Design review of a minibinder against a bacterial ester cyclase

The binder covers a largely hydrophobic face of the target, a bacterial ester cyclase. This surface is made of several strands and the stretch of chain near the C-terminus, with charged side chains among the nonpolar ones.

Target sequence: MAGTLEIKELARKLYEDFWTEHDDAVADEIIAADFVDHHVPPEYPPGPEGLRRWAANTRGGFPDFKIKIHRIIAEAEWLACHIEFGGTHTGDFNGIAPTGQYAGAQAISIFRVSEGQFIESWEFADVPGFLEPLGMVLSPVDG

Starting binder sequence: MLRRFRIVDRDDPSVVVAEVTLPVDFSAGPPREAAGLLAFLRYEEGEDTFRIPDEPLPDWTDDQRYLWDLLRHFRRRRR

Predicted starting complex, target first:
């Protein structure tokens, strides 16, 4: 395992093995200890533990949550991933009582990779589209 | 740019269920260091933001055109 891990394979492990198949141990393999996820609230810890907690929160509301990969684009240490995620809202999610509705959205995630592991990520997701079937909307704070 | 939002009930916006911090565009996201992948973005002179061109350029790769088209789609769904 000292050889070079294909950078696109990291994305498949993240979205297919970790997120969709619930193989939580994969996080220790593909996520650097100091990994920073810029779109996740700062109270989540860095590294694999932060990812596992974020996923547990998501699955609490959407036990059938899964992520579909539309396209993986790699260049040097960078990945861009076009994904679609969703699940059925059958559990409590951040205080939103179960609605029974399917919610899903598309996103673009950008990753920086170093030594075969994710070290940083950014994501732009269609959050309004995800919330719409749940009867929720975004309202700017101090806006 | 990251912005703070409340998640509110559509029928009664005084009912706040959660708060989130979200990127409103990629201008606060991956920086110029992702240059090869995101080379189609144009920084405006003297600003910390960039714009997405209105039309593709002939020397873009298929991957760059794909990302450009997708980012334009997400941008149009917002105010």
């Amino acid at each position: 395992m000292a050889g070079t891990l294909e950078i696109k394979e990291l994305a498949r492990k993240l979205y297919e093995d970790f997120w969709t198949e619930h193989d939580d141990a994969v996080a220790d393999e593909i996520i650097a200890a100091d990994f920073v996820d810029h779109h996740v609230p700062p109270e989540y810890p860095p590294g694999p533990e932060g990812l596992r907690r974020w996923a547990a929160n998501t699955r609490g509301g959407f036990p059938d949550f899964k992520i579909k990969i539309h396209r993986i684009i790699a260049e040097a240490e960078w990945l861009a991933c076009h994904i679609e995620f969703g699940g059925t809202h059958t559990g409590d999610f951040n205080g939103i009582a179960p609605t029974g509705q399917y919610a899903g959205a598309q996103a673009i995630s950008i990753f920086r990779v170093s030594e075969g592991q994710f070290i940083e990520s950014w994501e732009f997701a269609d959050v309004p589209g995800f919330l719409e079937p749940l009867g929720m909307v975004l309202s700017p704070v101090d806006g | 740019m990251l912005r703070r939002f409340r998640i509110v009930d559509r029928d009664d916006p005084s009912v706040v269920v959660a708060e989130v911090t979200l990127p409103v565009d990629f201008s606060a996201g991956p920086p110029r260091e992702a240059a090869g992948l995101l080379a189609f973005l144009r920084y405006e002179e003297g600003e910390d933001t960039f714009r997405i061109p209105d039309e593709p350029l002939p020397d873009w790769t298929d991957d760059q055109r794909y990302l450009w088209d997708l980012l334009r789609h997400f941008r149009r769904r917002r105010r």

In the 79-residue starting design, the binder's first strand pairs with the target's backbone from Gly135 to Val141. A binder loop and the first helix meet the target's Trp78, Ile110 and Trp122, while the second helix lies across its Ile73, His82, Ile108 and Phe124. All complexes here are computer models, and every binding outcome is a prediction drawn from them, not a measurement. Each variant is built from and compared with the reference, the best design up to that point. Swaps are always in the binder.

1. Tyrosine in place of Phe5 and isoleucine in place of Arg6 leave predicted affinity about the same. Both sit in the first strand. The tyrosine ring covers the target's Leu138, Ser139 and Pro140 as phenylalanine does, and residue 6 keeps its hydrogen bonding to target Ser139. That pairing uses backbone atoms, which probably explains why a very different side chain is tolerated. The starting design remains the reference.

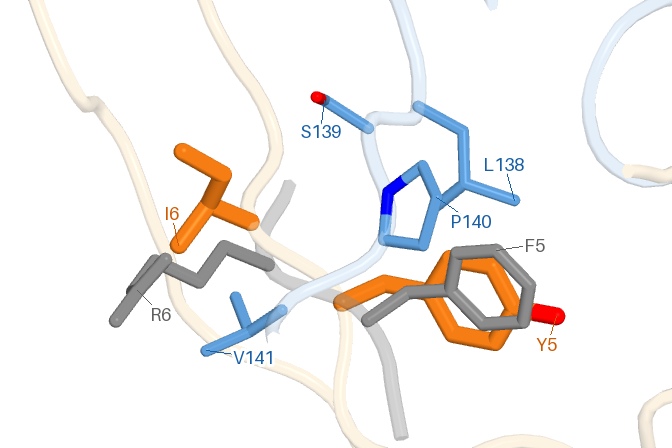
Tyrosine and isoleucine replace Phe5 and Arg6 beside target Leu138 to Val141, with old side chains in gray, new ones in orange and target residues in blue. Throughout, dashed lines are the polar contacts of just the one model drawn; the text goes by what most predictions agree on, which may be fewer bonds.

2. Serine in place of Phe5, with arginine in place of Leu67, sharply decreases predicted affinity. The model finds no reliable placement for this variant, so its contacts are unknown. In the reference, Phe5 rests on target Leu138 to Pro140, and Leu67 of the second helix meets target Ile73 and Ala80. Losing nonpolar packing at either site could be responsible. Neither swap is kept.

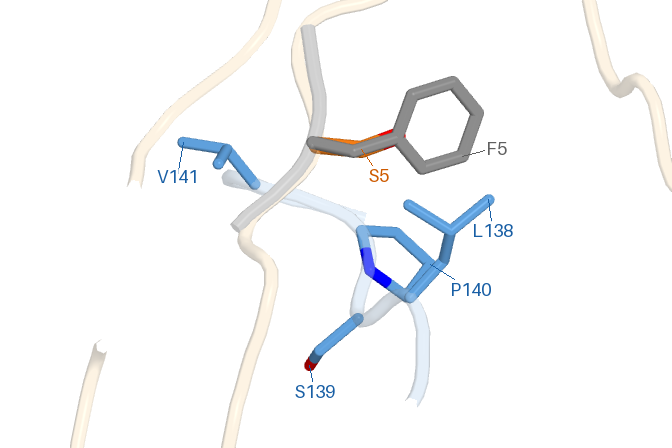
Serine replaces Phe5 near target Leu138, Ser139, Pro140 and Val141.

3. With phenylalanine in place of Leu70 and tyrosine in place of Phe74, the calculation shows no clear preference. The larger residue 70 keeps the target's His82 and Ile108 and reaches Gln106 and Ala107. Tyr74 leaves that area and lies against target Phe124 and Ala125. The second helix seems to redistribute its packing over much the same surface, and the reference stands.

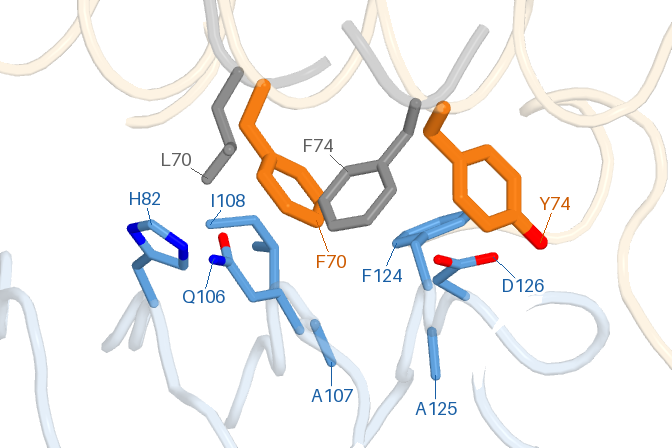
Phenylalanine and tyrosine replace Leu70 and Phe74 near target His82, Gln106 to Ile108 and Phe124 to Asp126.

4. Isoleucine in place of Phe26 and glutamate in place of Asp63 make little difference to predicted binding. The smaller loop residue still touches the target's Phe124 but no longer reaches Ile108. Glu63, in the second helix, stays against target Ile73 but loses the salt bridge to Arg71. Neither lost contact appears essential in this setting, and the swaps are set aside.

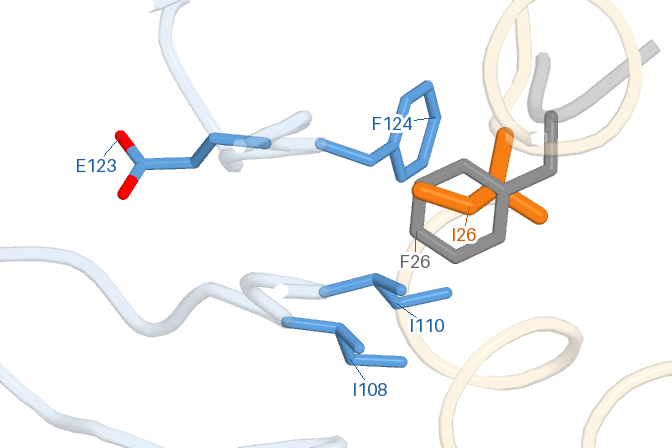
Isoleucine replaces Phe26 near target Ile108, Ile110 and Phe124.

5. Predicted binding is weaker with glutamate in place of Asp63 and asparagine in place of Leu67. The variant's position on the target is too uncertain to read contacts from. Since Glu63 is tolerated in variant 4, suspicion falls on Asn67, which would put a polar amide where leucine meets the target's nonpolar Ile73 and Ala80. The pair is dropped.

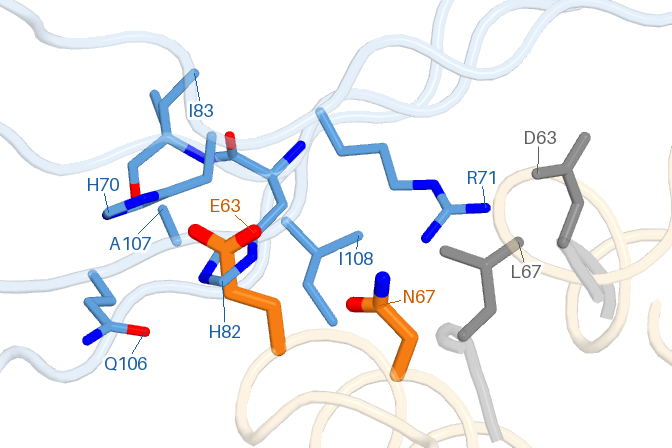
Asparagine and glutamate replace Leu67 and Asp63 near target Arg71, His82 and Ile108, with the variant laid onto the earlier design's pose.

6. Leucine in place of Arg78 is expected to enhance affinity. At this end of the second helix, arginine lies against the target's Phe124, whereas leucine settles on Pro128. The binder's neighboring Arg77 also packs against target Asp126. A nonpolar side chain probably suits the patch around Phe124 and Pro128 better than a charged one. This variant becomes the reference.

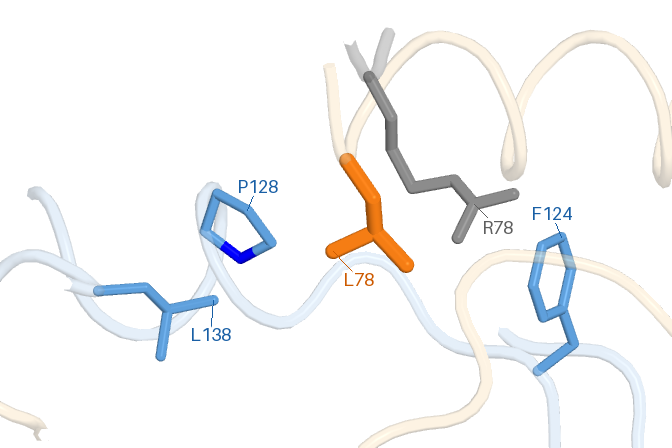
Leucine replaces Arg78 near target Phe124, Pro128 and Leu138.

7. Lysine in place of Arg75 leaves predicted affinity essentially unchanged. Neither side chain makes a lasting contact with the target from this second-helix position, and the positive charge is preserved. Arginine stays.

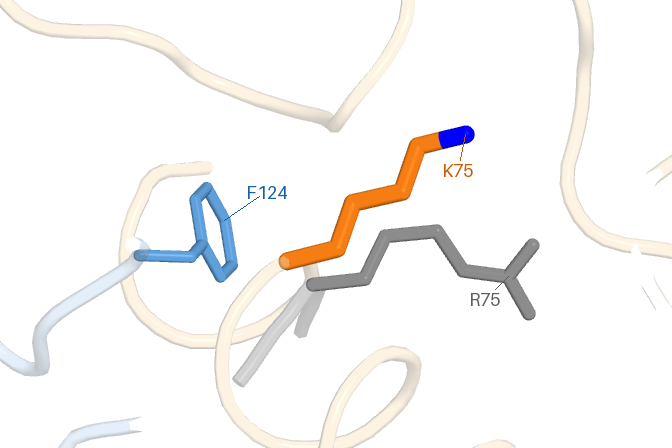
Lysine replaces Arg75, shown with target Phe124.

8. The calculation is indifferent to alanine in place of Leu71 combined with leucine in place of Arg75. Leu71 contacts the target's Ile108 and Phe124, while alanine only grazes Ile108. One helical turn along, Leu75 picks up Phe124, although the binder's Ile-like packing elsewhere thins: Phe74 leaves that ring and Leu22 leaves target Leu138. The gains and losses may cancel, and the reference is unchanged.

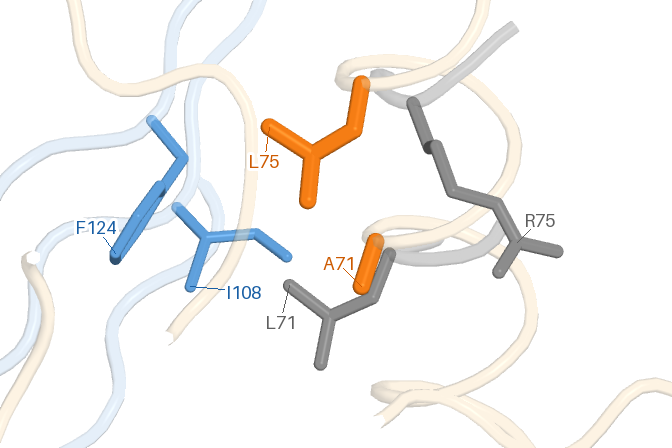
Alanine and leucine replace Leu71 and Arg75 near target Ile108 and Phe124.

9. Predicted binding holds steady with lysine in place of Arg4. Both residues pair with the backbone of the target's Val141 and rest against it. This conservative swap in the first strand alters neither interaction and is not adopted.

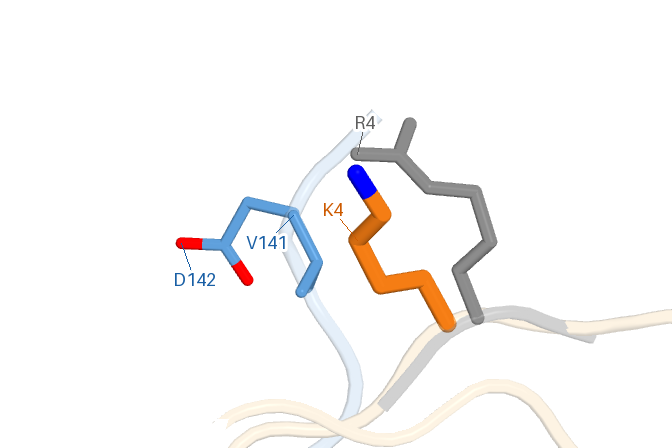
Lysine replaces Arg4 beside target Val141 and Asp142.

10. Leucine in place of Pro30, together with isoleucine in place of Phe74, increases predicted affinity. In the loop, Leu30 touches the target's Ile110 and Trp122, as proline does. Ile74 gives up target Gln106, Ile108 and Asp126, keeps Ala107 and Phe124, and adds Ala125. Elsewhere, binder Phe26 gains target Ile108 and Ile110, and binder Leu78 gains Phe124. The nonpolar side chains may fit together better, though neither swap can be credited alone. Both enter the reference.

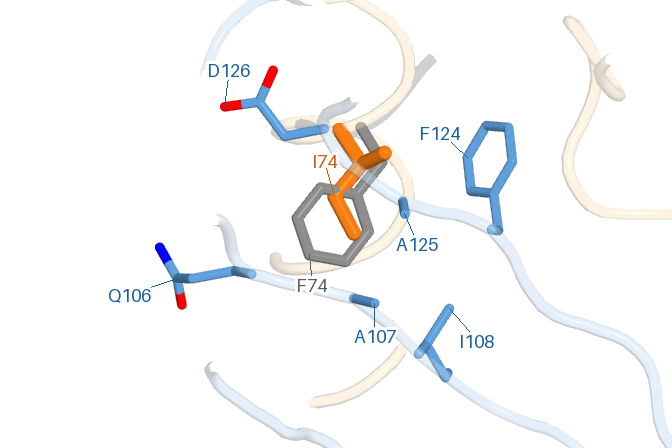
Isoleucine replaces Phe74 near target Gln106 to Ile108 and Phe124 to Asp126.

11. Serine in place of Asp25 and phenylalanine in place of Glu33 are strongly disfavored by the calculation. Loop residue 25 only brushes the target's Phe124 in either form. In the first helix, the backbone of Glu33 hydrogen-bonds to target Trp78, but Phe33 makes no steady contact. Binder Leu30 and Leu37 also lose target Ile110, and binder Pro31 loses Trp78. This suggests that the loop and helix shift, with either swap a possible cause. Both are discarded.

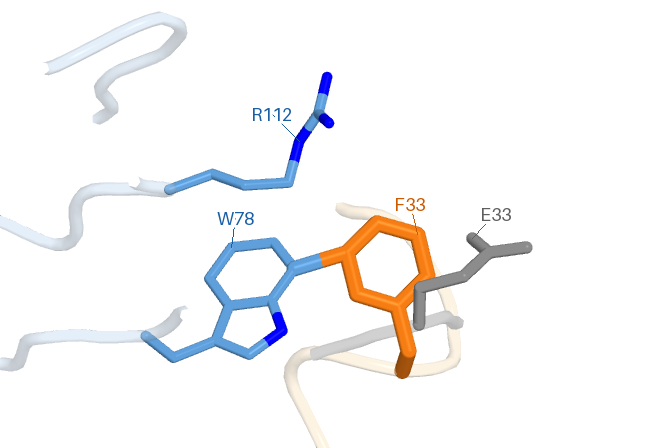
Phenylalanine replaces Glu33 near target Trp78 and Arg112.

12. Proline in place of Asp9 and alanine in place of Arg10 have no clear effect on predicted affinity. At the end of the first strand, Pro9 sits more closely against the target's Met136. Ala10 loses arginine's hydrogen bond to target Glu132 and its packing on Gly135 and Val137, but retains the backbone pairing with Gly135. The main chain may matter most here. The reference stays as it is.

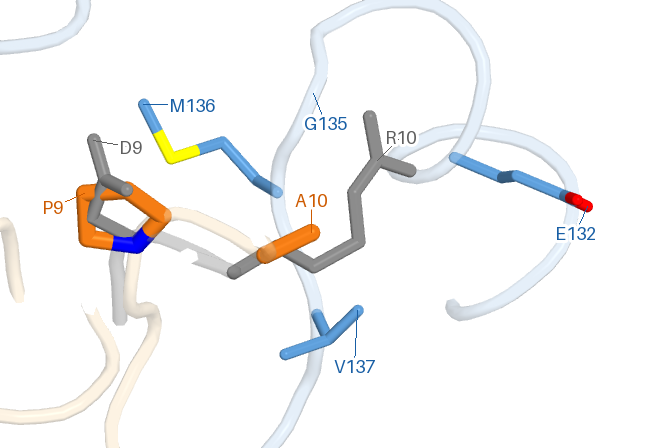
Alanine and proline replace Arg10 and Asp9 near target Glu132 and Gly135 to Val137.

13. Predicted binding is stronger with alanine in place of both Leu37 and Leu71. In the first helix, Leu37 touches the target's Glu75, Trp78, Ala80 and Ile110, of which alanine keeps only Trp78. Ala71 has just a light touch on target Ile108 and Phe124. Meanwhile, binder Leu38 reaches target Ile110, and binder Asp63 packs against target Arg71. Smaller side chains might let the helices settle differently, but the contacts do not clearly explain the gain. Both alanines are carried forward.

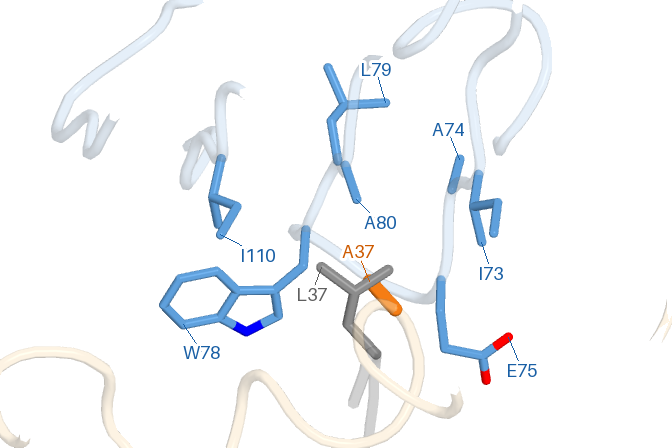
Alanine replaces Leu37 near target Ile73 to Glu75, Trp78 to Ala80 and Ile110.

14. Leucine in place of Asp9 and alanine in place of Leu30 are neither favored nor disfavored by the calculation. Residue 9 remains at the fringe of the target's Gly135 and Met136. Ala30 trades target Ile110 and Trp122 for Trp78, and binder Ala28 takes over from Pro31 against Trp122. The loop seems able to rearrange around a smaller residue. Neither swap is retained.

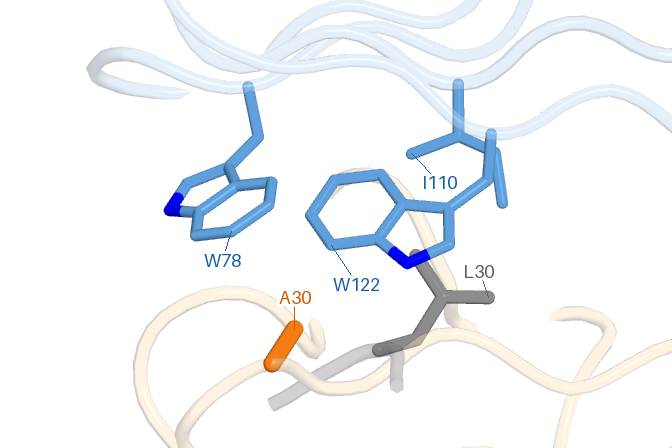
Alanine replaces Leu30 near target Trp78, Ile110 and Trp122.

15. Methionine in place of Arg4, with isoleucine in place of Ala37, is expected to enhance affinity. Met4 keeps the same backbone pairing and packing with the target's Val141. Where Ala37 touches only target Trp78, isoleucine spreads across Ile73 to Glu75 and Trp78 to Ala80. Filling this mostly nonpolar patch is the likelier source of the gain, although a contribution from methionine cannot be excluded. The reference takes both swaps.

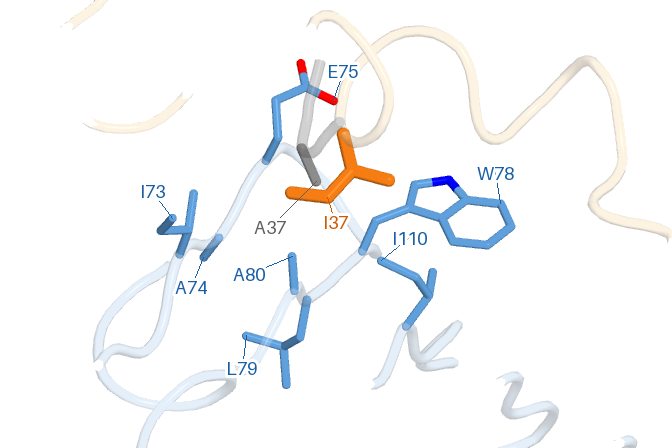
Isoleucine replaces Ala37 near target Ile73 to Glu75, Trp78 to Ala80 and Ile110.

16. Predicted affinity decreases steeply with glutamine in place of both Asp63 and Leu70. Gln63 still touches the target's Ile73 but forms no salt bridge with Arg71. Gln70 keeps leucine's partners, target His82 and Ile108, while presenting a polar amide to them. Binder Pro23 also loses target Phe124, and binder Glu33 loses its hydrogen bond to Trp78. Because variant 4 tolerates losing the salt bridge, polarity at position 70 is the more plausible problem. The reference is kept.

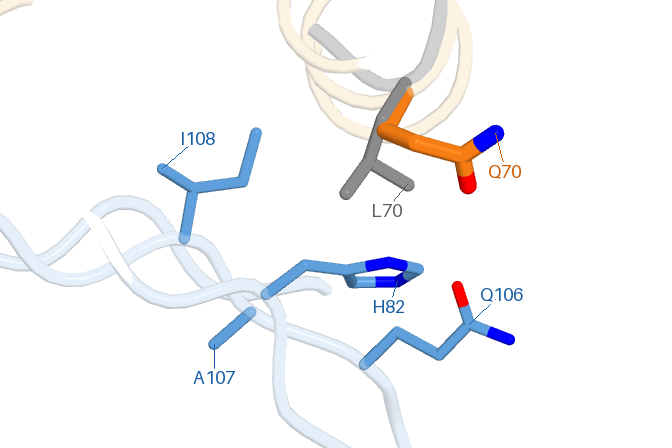
Glutamine replaces Leu70 near target His82, Gln106, Ala107 and Ile108.

17. Serine in place of Phe5 and arginine in place of Leu78 make predicted binding much weaker. Serine only skims the stretch from target Leu138 to Pro140 that the ring covers. Arg78 keeps the target's Phe124 and Pro128 and adds a hydrogen bond to the backbone of Ala125, while binder Pro23 and Ile52 lose Phe124. The arginine undoes the swap favored in variant 6, and the missing ring probably adds to the cost. Neither change goes forward.

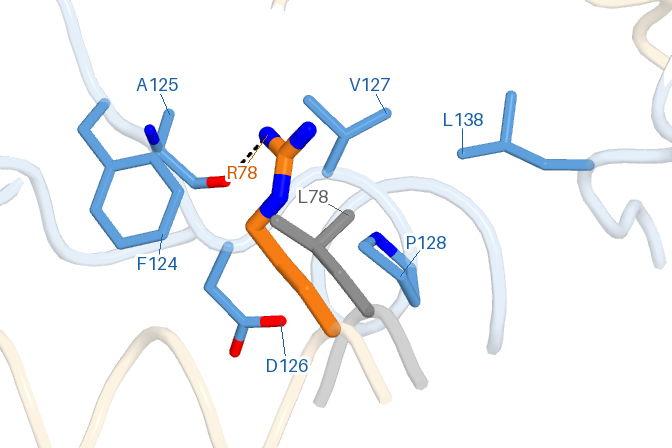
Arginine replaces Leu78 near target Phe124 to Pro128 and Leu138.

18. With lysine in place of Val24, predicted affinity is about level. Valine in this loop has only a glancing contact with the target's Phe124, and lysine has no stable one. There seems to be little to lose here, and valine stays.

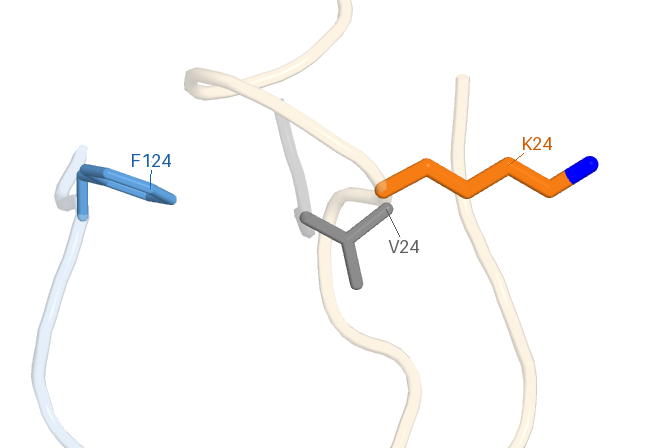
Lysine replaces Val24, shown with target Phe124.

19. Arginine in place of Ile37 is expected to reduce affinity greatly. It keeps the target's Trp78 but leaves the rest of isoleucine's patch, touching Ala76 and forming a salt bridge with Glu77. Binder Glu33 also loses its hydrogen bond to Trp78. An ion pair apparently cannot make up for the lost nonpolar fit, and isoleucine is retained.

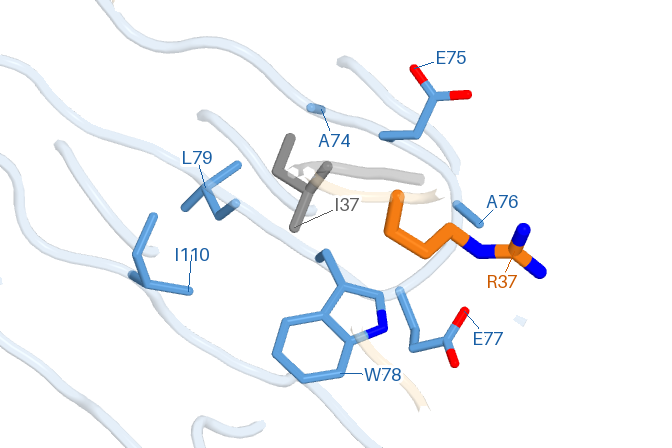
Arginine replaces Ile37 near target Ala74 to Leu79 and Ile110.

The best design overall is variant 15, which the calculation favors over the start by a wide margin and models with a confident interface. It differs from the start at Met4, Leu30, Ile37, Ala71, Ile74 and Leu78.

Final binder sequence: MLRMFRIVDRDDPSVVVAEVTLPVDFSAGLPREAAGILAFLRYEEGEDTFRIPDEPLPDWTDDQRYLWDLARHIRRRLR

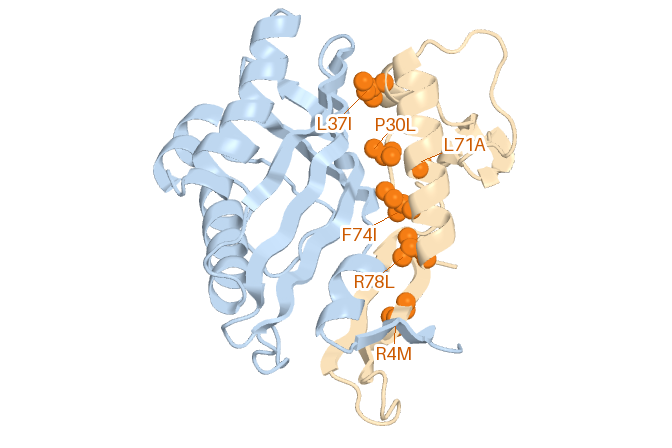
The whole final complex, with the target in pale blue, the binder in pale orange and side chains that differ from the start as orange spheres.

Against this target, the predictions favor a paired strand alongside well-fitted nonpolar side chains. The binder's first strand should keep its backbone bonds to target Gly135 through Val141. Side chains at binder positions 4, 6, 9 and 10 can vary, while position 5 does best with an aromatic ring over target Leu138 to Pro140. Both variants with serine there fare poorly, though each carries another swap.

The clearest single-swap evidence favors isoleucine over arginine at binder position 37, beside the target's Trp78 and Ala80, and leucine over arginine at position 78, beside its Phe124 and Pro128. Paired swaps support leucine at 67, against target Ile73, and leucine or phenylalanine at 70, against His82 and Ile108. More bulk is not always preferred, since alanine at 71 and isoleucine at 74 both belong to favored pairs.

The predictions argue against polar or charged residues at binder positions 37, 67, 70 and 78, even where they offer a new salt bridge or hydrogen bond. They also favor preserving the backbone hydrogen bond from binder Glu33 to target Trp78, which is missing from several of the most disfavored variants.